User: The target is lysyl-tRNA synthetase from Vibrionaceae, possibly just one domain.

Target sequence: MKLKQLKSWIQAHPDNVPHCYVIAHAGGAQYVVEVDVKQKLEPLKEDHTDEVMHFDSLDQVSEKLRKIGVKQATLRLMDPYDEFGPAEASCKEDMDITL

Starting minibinder: SKEEEEAERELDEVLERLRELEKEKVESLSPRERARFKRRVKKFFKFVDFILKQADSLSPENRIQAYRLLIRFVRPVSKLFLDEVERLKREARN

The predicted pose of the binder on its target:
């Protein structure tokens, strides 16, 4: 989903803002955003390219989402399984944040 | 706040346990396995440090929750590291 598409949706439906997940991947130093569209998580992408948007800080991602009208999100720390070796259980932990 | 200080103290305790486990368990591994294990633990601490550096930009309530989130995340990862070391020790005996 491109940033323009999400922004246009929120402008058209301010009472039905899609839930956003701010995801930090183990082994990385960046965040990505995934948007819940009809019970499927879709990555938030740049308008000019088809590349997934990456953010260097919570402040940066919060500012971007706030500007388009997103007031709440879930911060998700992603599974170290893929980065830290042959774990049998995936690890992910969520918390709600106010933007 | 008292809640923020308490959560930060708890996180420090969990991280210190992981550092102690790293020191204790790696001596029985081969040099190659030790280096690989140390790189993985270092990446994990770097990730935790990355999240901690961002916590200052959060509201006080969100900062407390971020510390608690990290505690919940660190505990199972510590178990993963311990299980990996024990598995490698079993394989070396065979």

Model: All structures and binding effects here are computed predictions, not laboratory measurements.

User: Arg72, in the binder's third helix, lies against target Glu93, forming a salt bridge with it and a hydrogen bond to Asp94's backbone. What does p.Arg72Glu do?

Model: Computed binding goes down, and the variant cannot be placed reliably on the target. Reversing the charge probably turns attraction to Glu93 into repulsion.

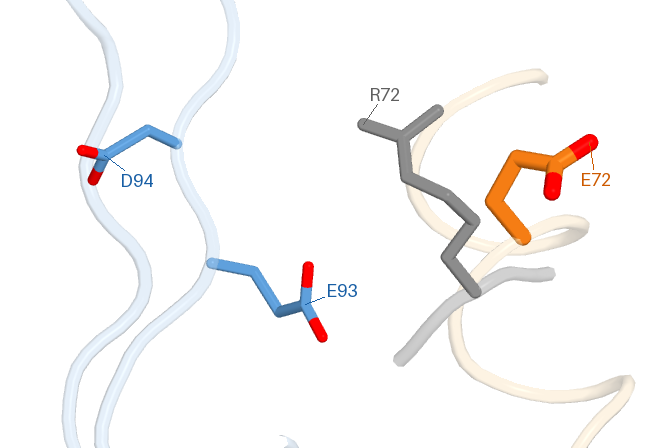
Mutation p.Arg72Glu near target Glu93 and Asp94, with the old side chain gray, the new one orange and target residues blue. Dashes in these pictures mark polar contacts in a single prediction; the text goes by what most predictions agree on, which may be fewer bonds.

User: What about p.Arg72Tyr, replacing the same Glu93 and Asp94 contacts?

Model: Predicted binding is weaker, with an uncertain pose. Tyrosine can donate a hydrogen bond but cannot form a salt bridge, so losing the positive charge may be enough to hurt.

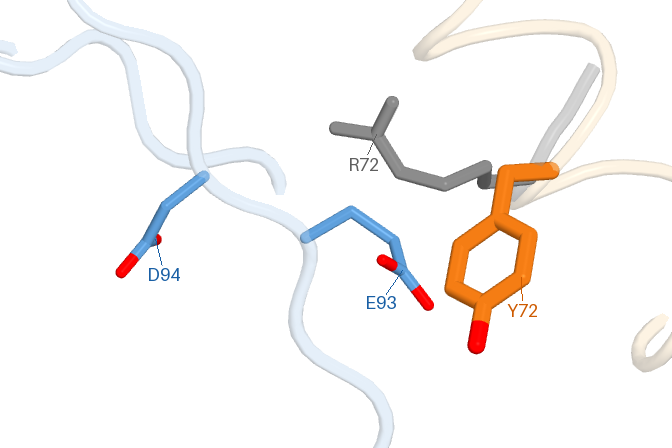
Mutation p.Arg72Tyr with target Glu93 and Asp94.

User: Binder Gln54, in the second helix, touches target Tyr31, Ser57 and Leu58, and hydrogen-bonds to that leucine's backbone. How does p.Gln54Asn fare?

Model: It is a poorer predicted binder, with no dependable placement. Asparagine keeps the amide but is one carbon shorter, perhaps too short to reach that backbone.

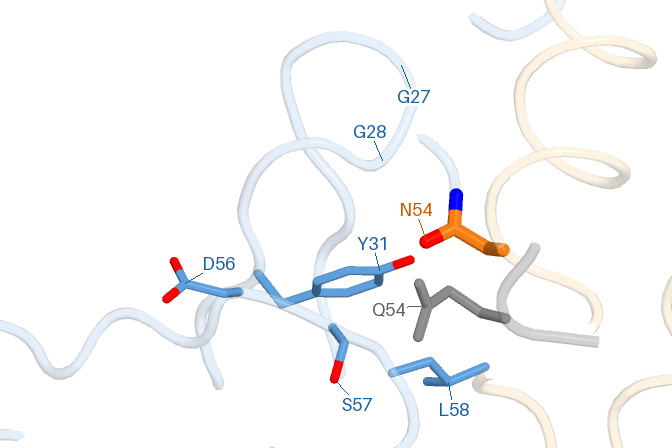
Mutation p.Gln54Asn with target Tyr31, Ser57 and Leu58.

User: Binder Arg40, also in the second helix, only grazes target Phe84 and Gly85. And p.Arg40Leu?

Model: Predicted binding is about the same, so the starting design remains the incumbent, the best so far. Leucine rests against Phe84. Binder Ser57 gains a hydrogen bond to target Asp59, and binder Leu80 meets target Phe84 and Ala89. Evidently, extra contacts need not bring a gain.

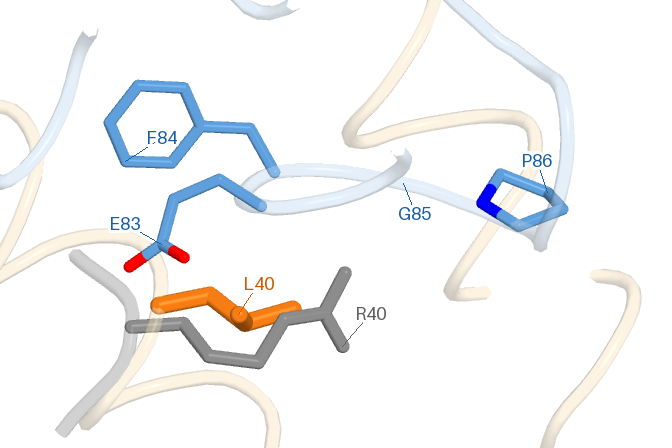
Mutation p.Arg40Leu with target Phe84 and Gly85.

User: Back at the arginine that engages target Glu93 and Asp94, what comes of p.Arg72His?

Model: Computed binding drops, and the pose is unresolved. Histidine is shorter and mostly uncharged at neutral pH, making it an unlikely substitute in the salt bridge.

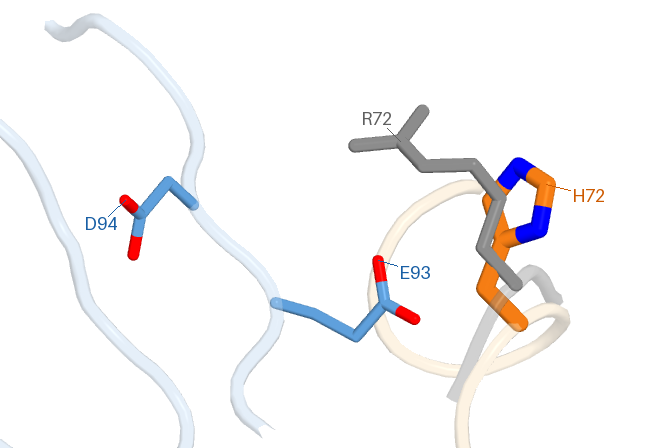
Mutation p.Arg72His with target Glu93 and Asp94.

User: Binder Leu58, in a loop, touches the target's own Leu58. Does p.Leu58Ile matter?

Model: It leaves predicted binding essentially unchanged and is not kept. Isoleucine holds the same contact, while binder Lys43 comes to rest against target Glu83. This spot seems to accept either hydrophobic shape.

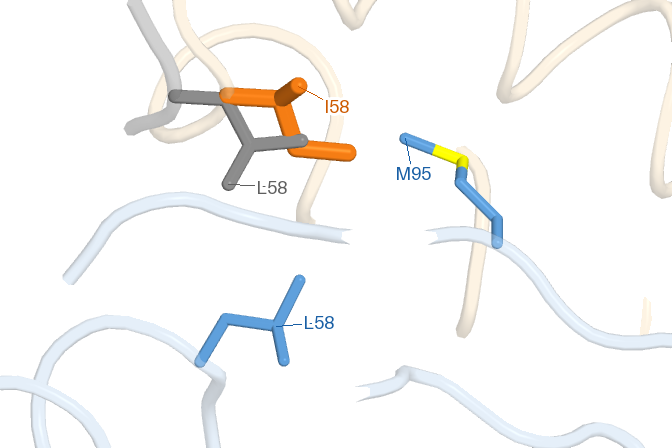
Mutation p.Leu58Ile with target Leu58 and Met95.

User: What happens with p.Gln54Tyr, where glutamine meets target Tyr31, Ser57 and Leu58?

Model: Predicted binding weakens, and no trustworthy pose emerges. With both a shorter amide and a bulky ring doing worse, the backbone hydrogen bond plausibly depends on glutamine's particular reach and shape.

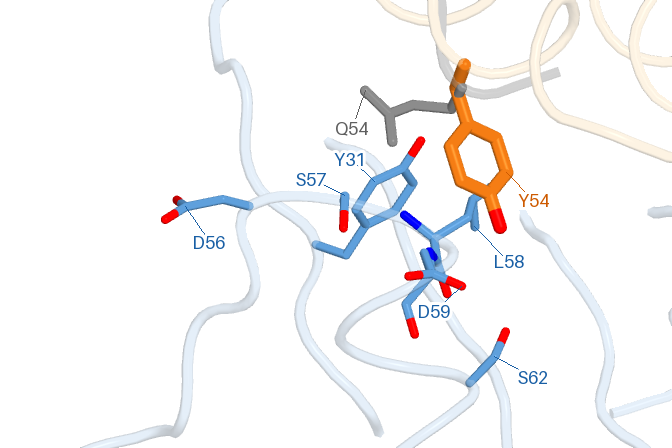
Mutation p.Gln54Tyr, laid onto the earlier design's pose, with target Tyr31, Ser57 and Leu58.

User: And p.Arg72Val, again at the contact with target Glu93 and Asp94?

Model: This is a poorer predicted binder whose placement is unclear. Valine has neither charge nor a side-chain hydrogen-bond donor. Glutamate, tyrosine, histidine and valine all lack arginine's long, positively charged arm, the likely common cause.

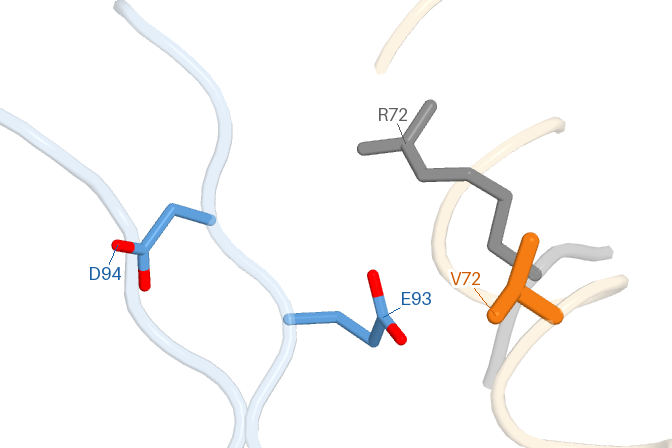
Mutation p.Arg72Val with target Glu93 and Asp94.

User: Binder Phe73, in the third helix, sits against target Leu77, Met78 and Glu93. What does p.Phe73Met give?

Model: Computed binding stays roughly level, and the incumbent stands. Flexible, hydrophobic methionine might fill much of the ring's space, but the pose is too uncertain to tell.

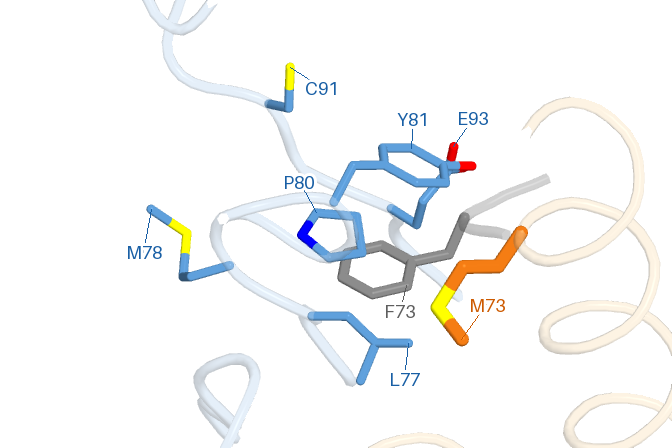
Mutation p.Phe73Met with target Leu77, Met78 and Glu93.

User: How about p.Phe73Trp, against those same target residues?

Model: Predicted binding is weaker, without a reliable pose. Tryptophan's larger double ring may not fit the space beside target Leu77, so being aromatic appears insufficient.

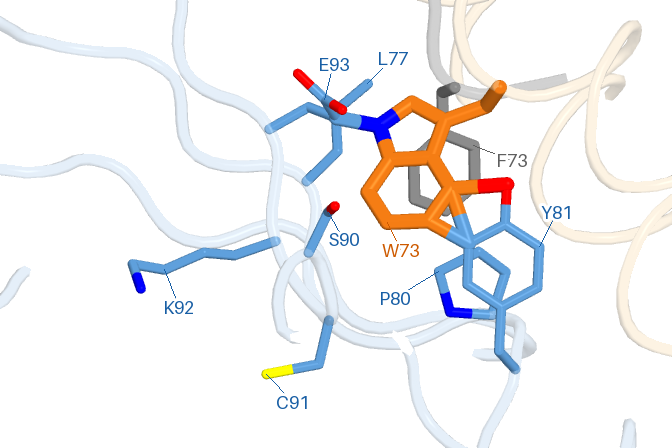
Mutation p.Phe73Trp with target Leu77, Cys91 and Glu93.

User: Binder Gln65, in the third helix, leans on target Met95. What follows from p.Gln65Tyr?

Model: Down goes computed binding, and the docking is uncertain. Aromatic rings often pair well with methionine, but this one may be too bulky or rigid here. There are no dependable contacts to settle it.

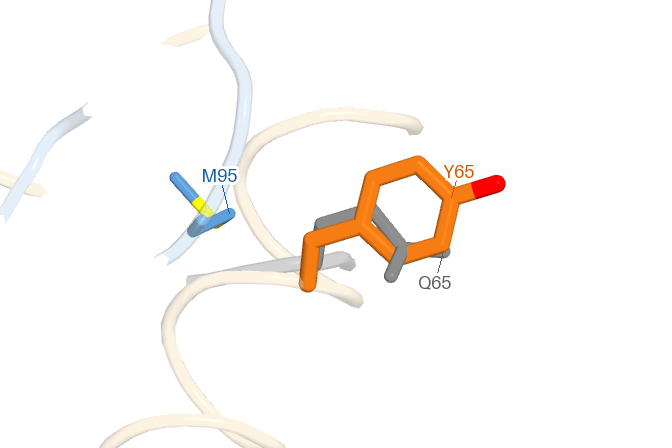
Mutation p.Gln65Tyr with target Met95.

User: Binder Asn62, early in the third helix, touches target Ile97. What about p.Asn62Met?

Model: The variant is a better predicted binder and becomes the incumbent. Methionine keeps the Ile97 contact, and binder Phe44 gains one with target Pro80. A nonpolar chain probably suits isoleucine better than a polar amide, which sheds water there without finding a hydrogen-bond partner.

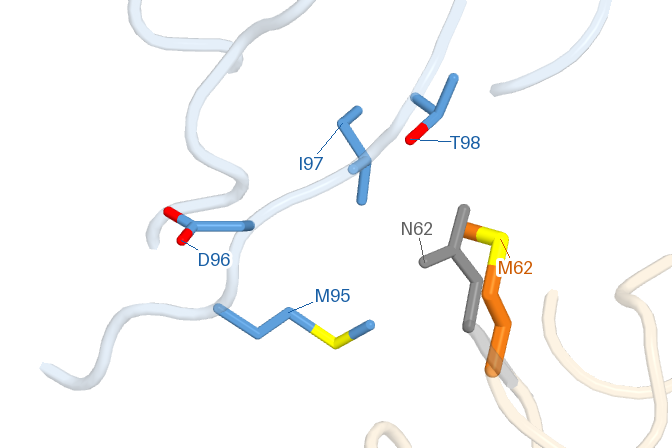
Mutation p.Asn62Met with target Met95 and Ile97.

User: In this incumbent, binder Leu80, in the third helix, touches target Tyr81 and Ala89 and shares a backbone hydrogen bond with Tyr81. What does p.Leu80Lys do?

Model: Predicted binding is much stronger, so the mutation joins Met62 in the incumbent. Lysine forms a salt bridge with target Asp79 and lies along Phe84, Gly85 and Ala89, while binder Phe44 loses target Pro80. Lysine likely suits this acidic region by adding a charged tip while keeping a carbon chain for packing.

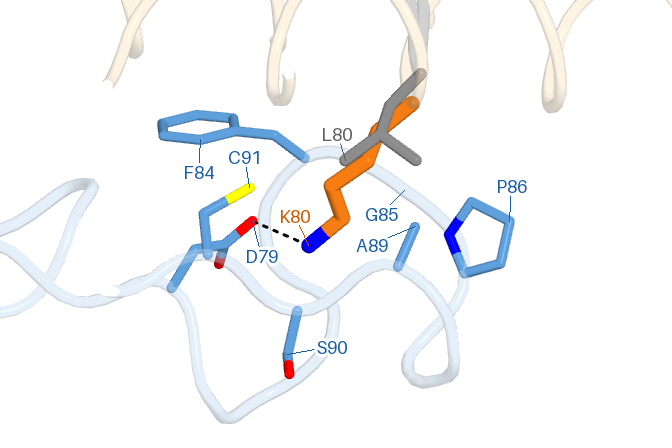
Mutation p.Leu80Lys with target Asp79, Phe84, Gly85 and Ala89.

User: Binder Lys89, late in the third helix, has no lasting contact with the target. And p.Lys89Arg?

Model: Computed binding goes down. Arginine makes no lasting contact either, but binder Ser57 loses its hydrogen bond to target Asp59, and binder Lys80 loses target Phe84. The contacts do not explain how this distant, charge-preserving mutation causes that.

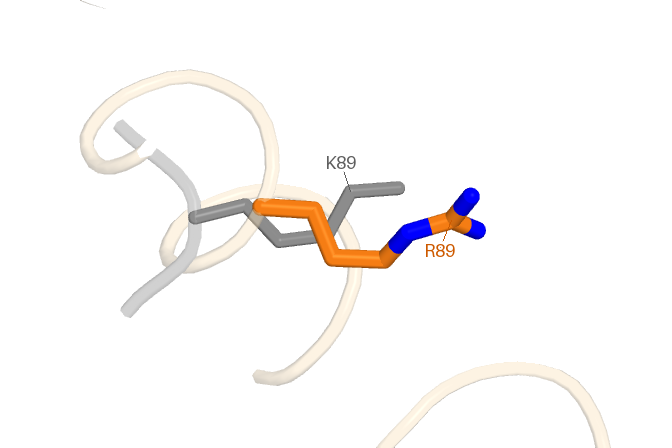
Mutation p.Lys89Arg, with no target residue close enough to draw.

User: Binder Phe73 now touches target Ala26, Leu77, Met78, Cys91 and Glu93. How does p.Phe73Leu fare?

Model: It is a far poorer predicted binder. Leucine retains Leu77 and Glu93 but trades the others for target Pro80 and Tyr81, with a backbone hydrogen bond to the latter. Binder Leu69 loses target Leu75 and Asp94, and binder Arg72 no longer lies against Glu93. Meanwhile, binder Phe37 and Val41 reach target Phe84, and binder Lys43 forms a salt bridge with target Asp82.

The interface appears to shift. Short, branched leucine may fill this site less well than phenylalanine or the longer methionine, though methionine was tried in the starting design.

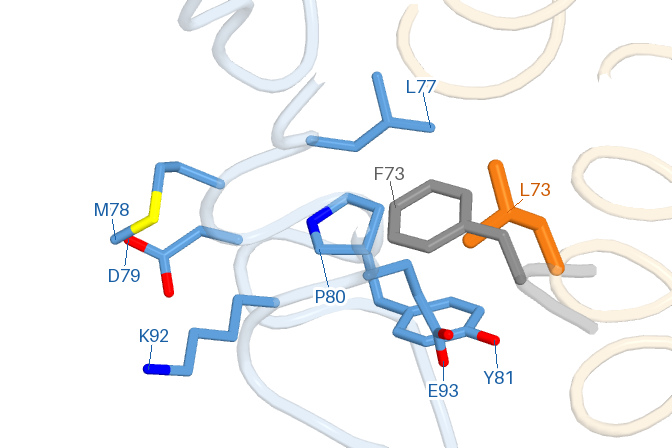
Mutation p.Phe73Leu with target Leu77, Pro80, Tyr81 and Glu93.

User: Binder Lys79, in the third helix, makes no persistent target contact. What about p.Lys79Ala?

Model: Predicted binding weakens. Alanine also stays clear of the target, so contacts offer no explanation. Losing a positive charge might reduce long-range attraction to this acidic target, but that is conjecture.

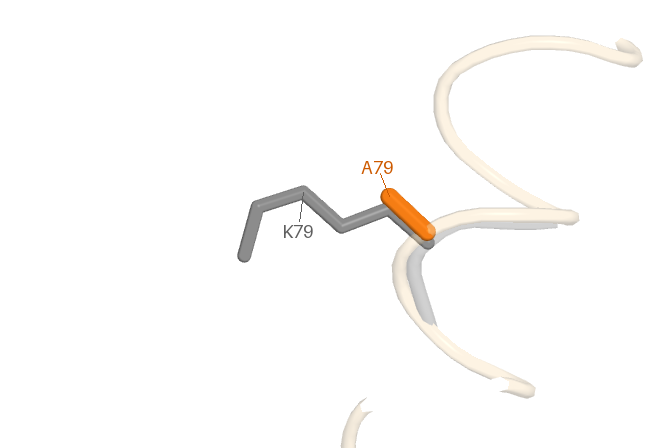
Mutation p.Lys79Ala, with no target residue close enough to draw.

User: Binder Lys53, in the second helix, likewise has no regular target partner. What does p.Lys53Arg change?

Model: Computed binding hardly moves, and the incumbent stays. Arginine preserves the charge and finds no partner either, which fits a position outside the interface.

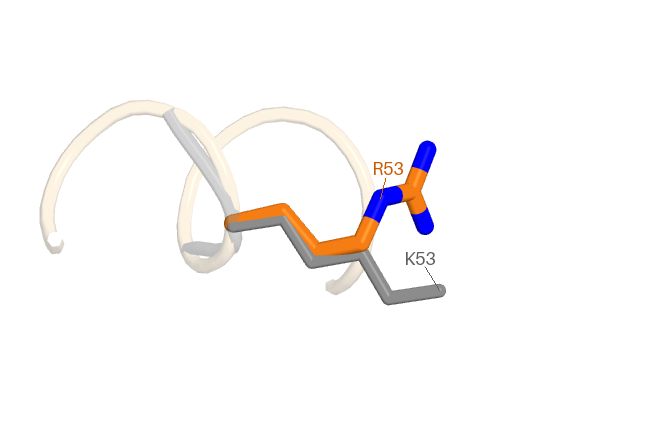
Mutation p.Lys53Arg, with no target residue close enough to draw.

User: Binder Pro76, within the third helix, touches target Cys91. What happens with p.Pro76Arg?

Model: Computed binding goes up, making this variant the incumbent. Arginine keeps Cys91 and adds a salt bridge with target Glu93. Binder Phe44 gains target Ala26, while binder Lys43 and Val77 lose target Gly27 and Cys91, respectively. The new charge pair probably helps, and removing proline may also steady the helix by restoring a backbone hydrogen-bond donor.

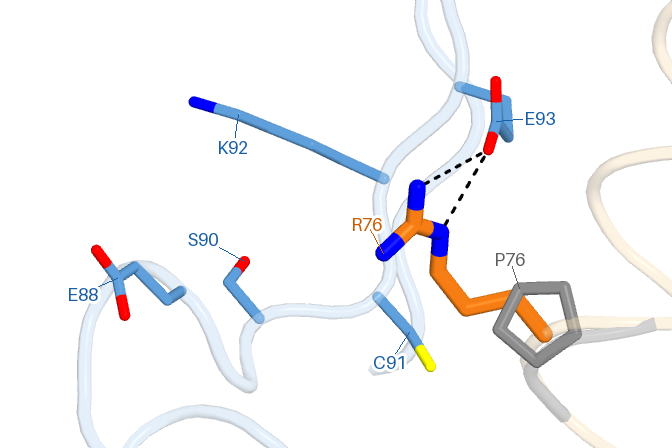
Mutation p.Pro76Arg with target Cys91 and Glu93.

User: Which design comes out best overall?

Model: The one carrying p.Asn62Met, p.Leu80Lys and p.Pro76Arg. Its predicted binding is far stronger than the starting design's, and its interface is modelled with confidence.

Final sequence: SKEEEEAERELDEVLERLRELEKEKVESLSPRERARFKRRVKKFFKFVDFILKQADSLSPEMRIQAYRLLIRFVRRVSKKFLDEVERLKREARN

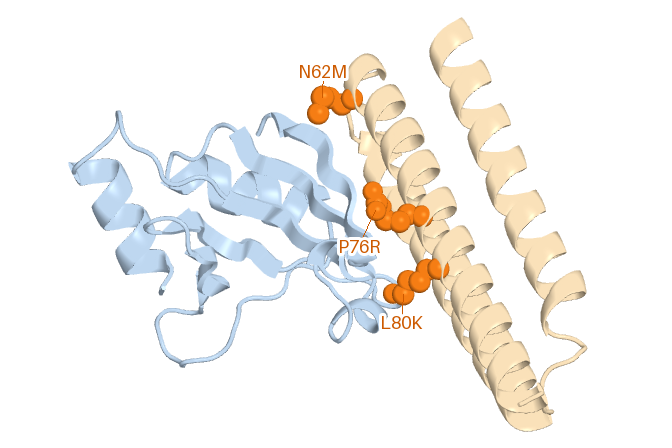
The final complex, with the target pale blue, the binder pale orange and the side chains that differ from the start as orange spheres.

User: So what does this target want from a binder?

Model: The predictions favor a hydrophobic center bordered by positive charges. Binder Phe47, Ile51, Leu69 and Phe73 gather around target Leu77, while binder Phe44 and Phe50 cover target Ala26 and Tyr31, respectively. Of these, only position 73 was varied: phenylalanine is favored, methionine is comparable but uncertainly placed, and tryptophan and especially leucine are disfavored.

Long, positive side chains suit the target's acidic residues, with binder Arg72 and Arg76 pairing with Glu93, and binder Lys80 with Asp79. The predictions also favor glutamine at binder position 54, for its hydrogen bond to target Leu58's backbone, and hydrophobic methionine at 62, against target Ile97.

They argue against giving up Arg72's charge, shortening or enlarging Gln54, or putting tyrosine at 65. The mutations tried at binder positions 40, 53 and 58 make little computed difference, but lacking a contact does not make a position free to change: Lys79 and Lys89 are both favored over their tested replacements.